Reading the interface between a nanobody and a DUF2508 family protein

The binder covers a mostly helical surface of a DUF2508 family protein from Eubacteriales, where hydrophobic side chains lie among charged and polar ones. All structures and binding outcomes here come from computation, and none has been measured.

The target, possibly one domain of the protein: MMEHTDANKHVLKLSEEKQHEHLLDEIKEVSRLLACNRQWFELESNQDMIEACIYEDRALQARYRHLLDVAKQQGIAVPPFETYF

The starting nanobody: QVQLQESGGGLVQAGGSLRLSCAASGSVSSNNEVTWYRQAPGKQREWVATMFPDGTLLYASSVEGRFTLSRDNAKNTVYLQMNSLKPEDTAVYYCNLYDGGRDYWGQGTQVTVSS

Co-folded model of the target and the binder:
């Protein structure tokens, strides 16, 4: 009985740590995508493609805000040097 | 609700300068994106410049080096400084503000550059 309880705590702790690592990786990835899209934006001259870059940037910003909200709700600190905004 | 008012347009000689203002009133999120567009009669609306929420500035190649974005946060106003104006810059200039959920548009301000 006690061994099951201790093993369950260990598994839950590991699952939490993997969930936090995944969330931080997603935040970092969205930050990279934002930077890449803005670089492409600077090179683009077609008005329809520029409009596409604007809407892509807005979509990525919404994802970024969502991920930061999730981190806040779970008490996860986002390291300052990994935040690109 | 946010309302935008463009101003600063007018008639100017080629080579001259104008400063356009995009003033926002109402409950304006500090995390907004402001874009200037322009449209000449019978032409497609053209992107001019964007100020992103993080302060990044992007310009269309046709205006880069001549136009400059700036902001006065106390007045909730974004400026477009237009230098070395050319007749091909003649258009109605519109500002757009995106607050993360909605787009807001002003009524536009006419810029006319005579040769």
């Amino acid at each position: 009985m006690m061994e099951h309880t201790d093993a369950n705590k260990h598994v839950l702790k590991l699952s939490e740590e993997k969930q936090h690592e995944h969330l931080l990786d997603e935040i970092k990835e969205v930050s990279r995508l934002l930077a890449c899209n803005r670089q492409w934006f600077e090179l683009e001259s077609n008005q329809d493609m520029i409009e596409a870059c604007i809407y892509e940037d807005r979509a990525l910003q919404a994802r970024y805000r969502h991920l930061l909200d999730v981190a806040k709700q779970q008490g996860i600190a986002v390291p300052p040097f990994e935040t690109y905004f | 609700q946010v309302q935008l008012q463009e101003s600063g347009g007018g008639l100017v000689q080629a080579g001259g300068s104008l400063r356009l203002s995009c003033a926002a009133s109402g409950s304006v999120s500090s995390n907004n994106e402001v874009t200037w567009y322009r449209q000449a009669p019978g032409k497609q609306r053209e992107w001019v410049a964007t100020m992103f929420p993080d302060g990044t500035l992007l310009y269309a190649s046709s205006v880069e080096g001549r136009f400059t974005l700036s902001r006065d946060n106390a007045k909730n106003t974004v400026y477009l400084q237009m230098n070395s104006l050319k007749p091909e810059d003649t258009a109605v200039y519109y500002c757009n503000l995106y607050d993360g959920g909605r787009d807001y548009w002003g009524q536009g301000t006419q810029v006319t550059v005579s040769s």

Numbering runs sequentially along each chain, with no antibody scheme. Edits are always in the binder, and each trial is compared with the working design, the best so far.

The first trial is Glu33Gln + Phe52Met. Glu33 in CDR1 forms a salt bridge with target Arg58 but sits near the like-charged target Asp57. Phe52 in CDR2 lies against target Arg38, Phe41 and Asp57. Predicted binding is worse than that of the working design. No reliable pose emerges, perhaps because this background cannot spare both a salt bridge and an aromatic ring.

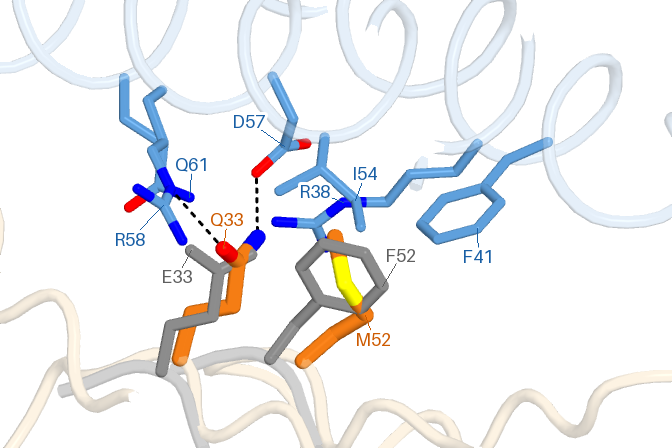
Phe52Met and Glu33Gln near target Arg38, Phe41, Asp57 and Arg58, with old side chains gray, new ones orange and target residues blue. Only one of the repeated predictions is pictured each time, with dashes for its possible hydrogen bonds; the discussion ignores those that don't recur across predictions.

Next is Asn31Gln + Phe52Lys + Tyr98Asp. Asn31 in CDR1 grazes target Arg65, Phe52 sits as before, and Tyr98 in CDR3 leans on target Arg58. The variant is expected to perform worse than the working design, and its placement is uncertain. Lysine near target Arg38 could be repelled, but the three edits cannot be separated.

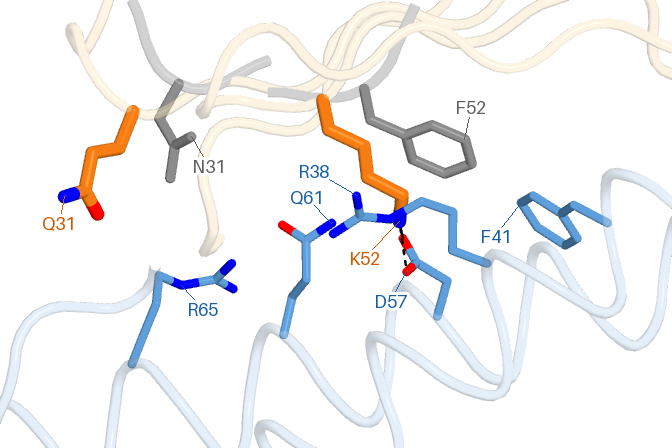
Phe52Lys and Asn31Gln with target Arg38, Phe41, Asp57 and Arg65.

Asp103Ser changes a CDR3 residue that forms a salt bridge with target Arg58. The result is a predicted loss of affinity. The binder finds no dependable position, plausibly because a short, neutral serine cannot replace the charge pair.

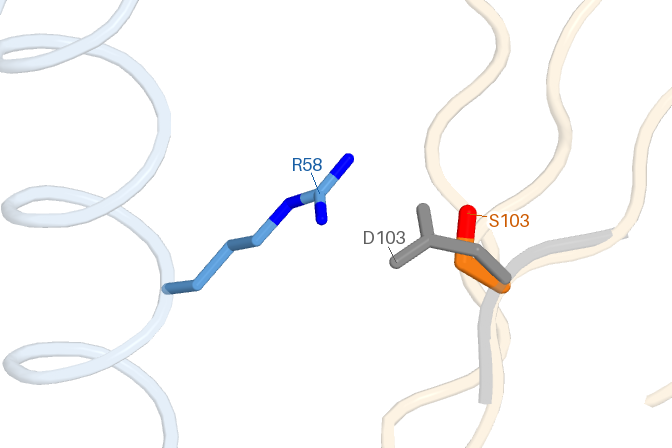
Asp103Ser laid onto the earlier pose, beside target Arg58.

Asp103Phe swaps the same salt-bridging residue for an aromatic one. Modelled binding is worse than the working design's, again without a trustworthy pose. Small and bulky neutral replacements both fall short, suggesting that the charge matters at this stage.

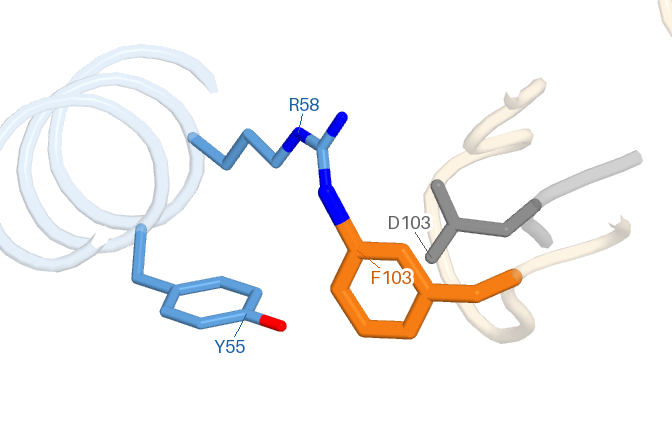
Asp103Phe with target Tyr55 and Arg58.

In Asp54Leu + Asn96Asp, the old Asp54 in CDR2 pairs with target Arg38 and touches target Phe85, while Asn96 in CDR3 hydrogen-bonds to target Arg58. The variant is predicted to underperform the working design. Its pose is unresolved. Losing the Arg38 salt bridge may cost more than a new acid near Arg58 returns.

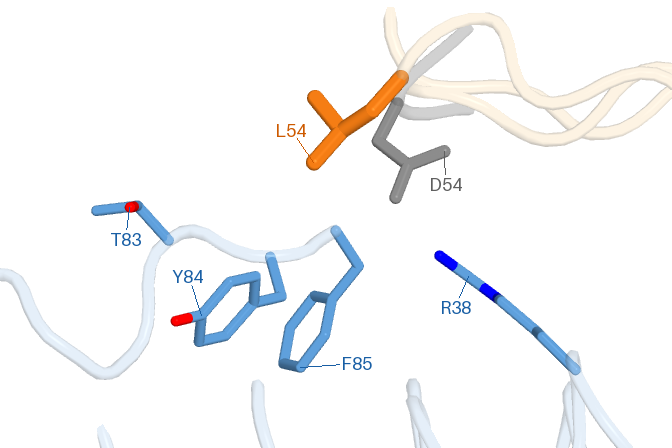
Asp54Leu with target Arg38, Tyr84 and Phe85.

Glu33Gln + Phe52Met + Leu58Gln repeats the first trial's edits and also replaces Leu58, a CDR2 residue resting against target Phe41 and Glu42. This brings a large predicted affinity gain, and all three edits enter the working design.

The pose shifts. Gln58 hydrogen-bonds to the backbone of target Phe41, Glu42 and Glu44 while touching Phe41 and Ile50. Gln33 hydrogen-bonds to target Asp57, Arg58 and the Ile54 backbone, and Met52 lies against target Arg38, Phe41, Ile54 and Asp57. Binder Thr50 gains contact with target Phe41 and Ile54, while binder Trp47 leaves Phe41. Only Leu58Gln separates this variant from the first trial, so it makes the difference in this background, probably because an amide can bond to backbone groups as leucine cannot.

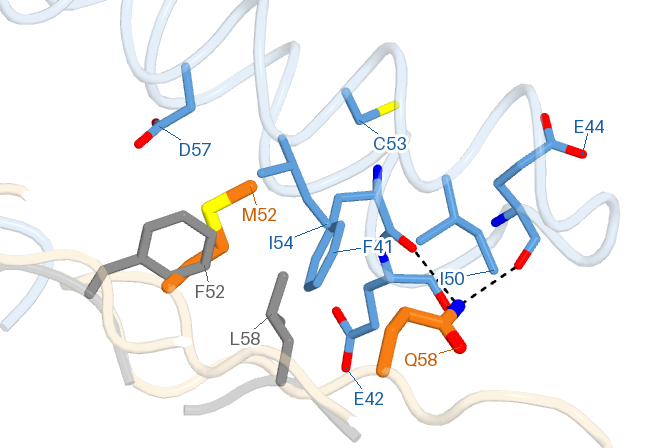
Phe52Met and Leu58Gln with target Phe41, Glu42, Glu44, Ile50 and Ile54.

Asp103Glu lengthens an acid that now only brushes target Arg58. Computed binding is better than the working design's, and the edit is kept. Glu103 forms a salt bridge with that arginine, presumably thanks to its extra methylene. The gain comes despite binder Asn96 and Tyr98 losing hydrogen bonds to the same residue, and binder Trp47 losing contact with target Ile54.

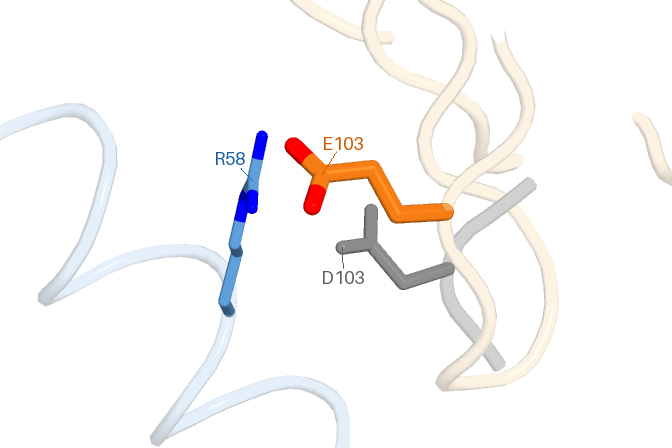
Asp103Glu beside target Arg58.

Gln58Leu restores the original residue where glutamine bonds to the target backbone at Phe41, Glu42 and Glu44. The variant is predicted to perform far worse than the working design. No convincing pose remains. This single edit supports the idea that those hydrogen bonds anchor the binder, and that hydrophobic contact is no substitute.

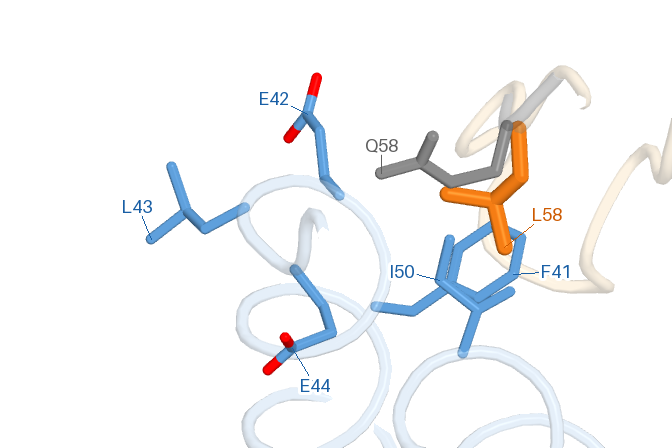
Gln58Leu laid onto the earlier pose, with target Phe41, Glu42, Glu44 and Ile50.

Thr56Arg + Asn96Leu changes a CDR2 threonine lying against target Phe41 and Glu42, and an asparagine now at the fringe of target Arg58. Predicted affinity rises, and both edits are carried forward. Arg56 stretches across target Arg38, Gln39, Phe41 and Glu42, forming a salt bridge with Glu42, while Leu96 stays marginal. Binder Thr35 and Tyr37 gain hydrogen bonds to target Arg58, binder Trp47 reaches target Glu51, and the Glu103 salt bridge disappears. Arg56 looks the likelier contributor, though this pair does not isolate it.

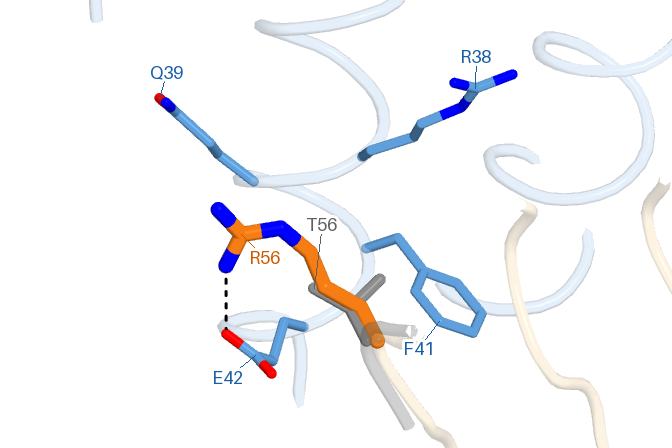
Thr56Arg with target Arg38, Gln39, Phe41 and Glu42.

Then comes Thr35Tyr + Leu57Ser + Leu96Thr. Thr35 in CDR1 hydrogen-bonds to target Arg58, Leu57 in CDR2 skims target Phe41 and Glu42, and Leu96 skims Arg58. Expected binding is far worse than that of the working design, with no settled pose. A tyrosine may be too large for the threonine's place, although the other edits could share the blame.

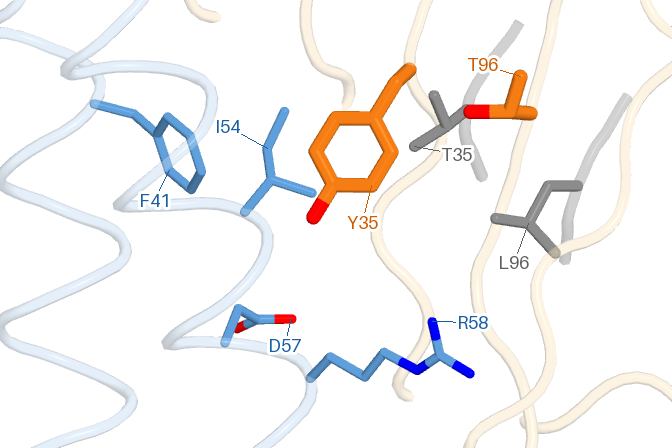
Thr35Tyr and Leu96Thr with target Phe41, Ile54, Asp57 and Arg58.

Asn31Trp enlarges a residue in faint contact with target Arg38 and Gln61. The variant is predicted to perform on par with the working design, which stays unchanged. Trp31 makes no lasting contact with the target, so the position seems peripheral.

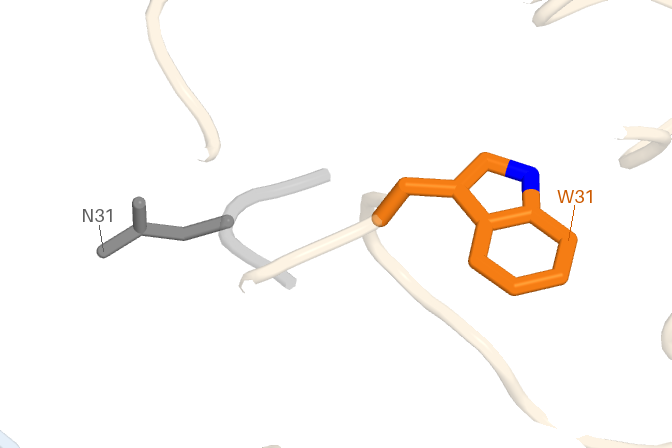
Asn31Trp with the old binder laid onto the new pose, and no target residue near enough to draw.

In Thr50Ser + Tyr98Glu, the old Thr50 in CDR2 touches target Phe41 and Ile54, while Tyr98 lies along target Arg58 and Gln61 and hydrogen-bonds to the Arg58 backbone. The outcome is a large predicted affinity loss. The binder cannot be placed reliably. Both edits remove nonpolar surface, a methyl and a ring, and an acid near the arginine apparently does not compensate.

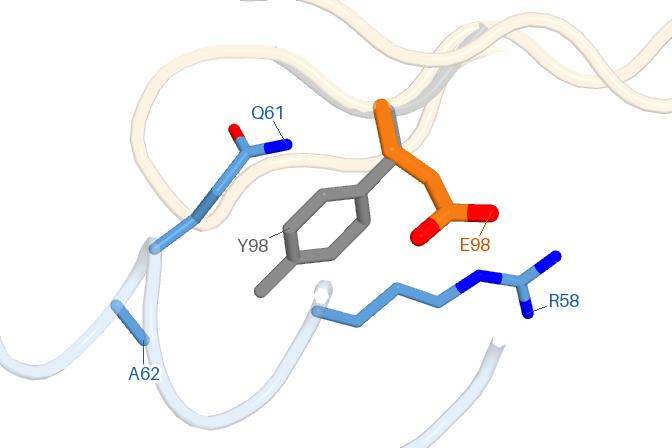
Tyr98Glu laid onto the earlier pose, with target Arg58, Gln61 and Ala62.

Thr50Asp + Gln58Tyr replaces the same threonine and the backbone-bonding glutamine, both of which touch target Phe41. Modelled binding is far worse than the working design's, and the pose is indeterminate. Aspartate would put a charge against hydrophobic side chains, and tyrosine lacks the amide, so either could be responsible.

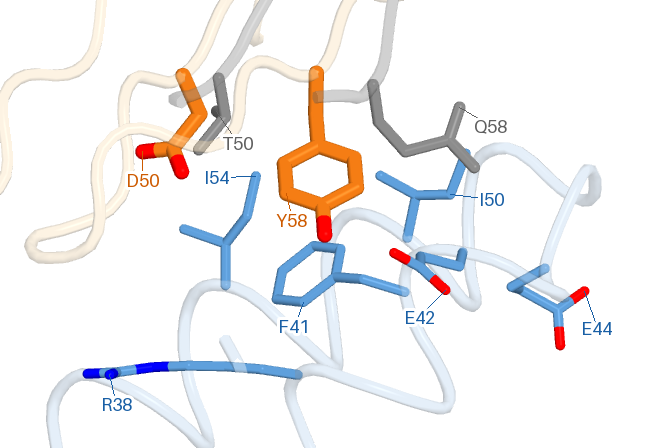
Gln58Tyr and Thr50Asp with target Phe41, Glu42, Glu44, Ile50 and Ile54.

Gln58Asn + Gly100Trp shortens that glutamine and enlarges a CDR3 glycine that just reaches target Gln61 and Arg65. The variant is expected to perform far worse than the working design. In a shifted pose, Asn58 only grazes target Gln39, Trp100 meets target Met49, Ala52 and Cys53, and binder Arg56 loses target Phe41. Asparagine may be too short for the backbone bonds, or the tryptophan may displace the binder.

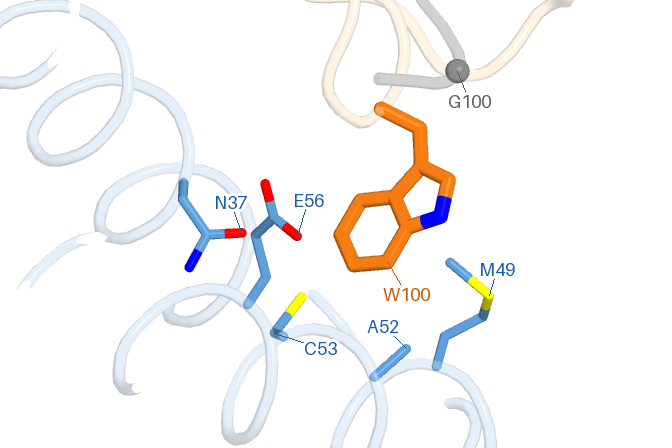
Gly100Trp with the old binder laid onto the new pose, near target Met49, Ala52 and Cys53.

Asp54Glu + Gln58Tyr lengthens an aspartate resting against target Arg38 and again replaces the glutamine bonded to the target backbone. Predicted affinity drops sharply, and no clear pose is found. Every replacement of Gln58 has fared badly, making it the main suspect, though Glu54 is untested alone.

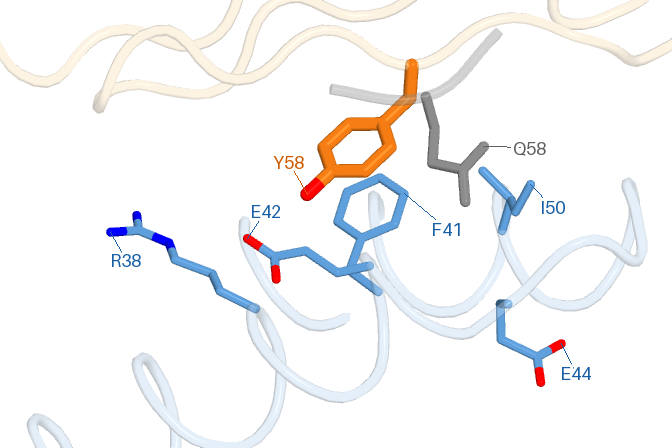
Gln58Tyr with target Arg38, Phe41, Glu42, Glu44 and Ile50.

Arg56Val replaces the arginine that spans target Arg38, Gln39 and Phe41 and pairs with Glu42. Computed binding is far worse than that of the working design. The binder adopts a different pose, with Val56 against target Tyr55 and Arg58. Arginine's reach and charge probably help hold this design in place, although threonine was tolerated here in an earlier background.

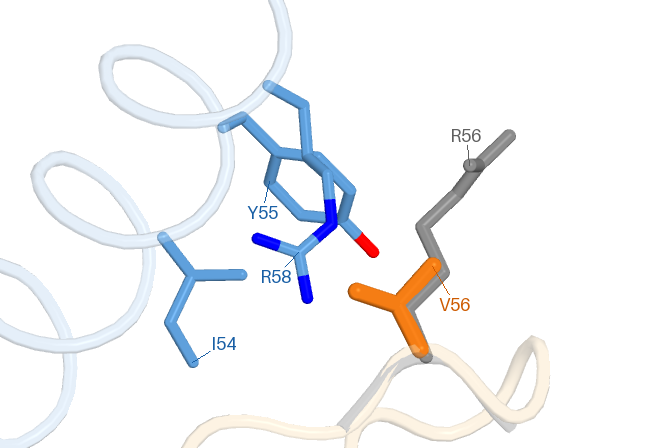
Arg56Val with the old binder laid onto the new pose, near target Ile54, Tyr55 and Arg58.

The best design overall carries Glu33Gln + Phe52Met + Thr56Arg + Leu58Gln + Asn96Leu + Asp103Glu. It is predicted to bind far better than the start, with a confidently modelled interface.

Its sequence: QVQLQESGGGLVQAGGSLRLSCAASGSVSSNNQVTWYRQAPGKQREWVATMMPDGRLQYASSVEGRFTLSRDNAKNTVYLQMNSLKPEDTAVYYCLLYDGGREYWGQGTQVTVSS

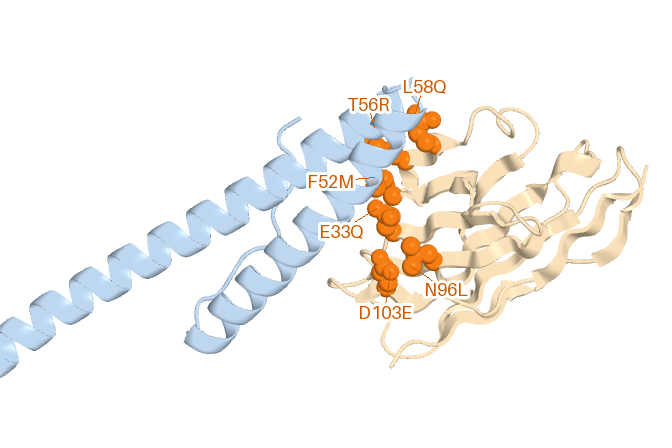
The final complex, target pale blue and binder pale orange, with side chains that differ from the start as orange spheres.

The predictions favor a binder whose CDR2 grips the region around target Phe41. The strongest evidence is for glutamine at binder position 58, bonding to the target backbone, and arginine at 56, pairing with target Glu42. Binder Trp47, Thr50 and Met52 cover the hydrophobic patch of target Phe41, Ile50 and Ile54. Around target Arg58, the favored design uses neutral hydrogen-bonding side chains: Gln33, Thr35, Tyr37 and Tyr98. These packing and polar roles rest on modelled contacts and combined edits, so they are less certain. An acid at binder 103 is favored early, although its salt bridge is absent from the final model.

The predictions argue against leucine at binder 58 and valine at 56 and, more tentatively, against other replacements of Gln58, trimming or charging Thr50, enlarging Thr35, or exchanging Tyr98 for an acid. Extra bulk at binder 31 brings no predicted benefit.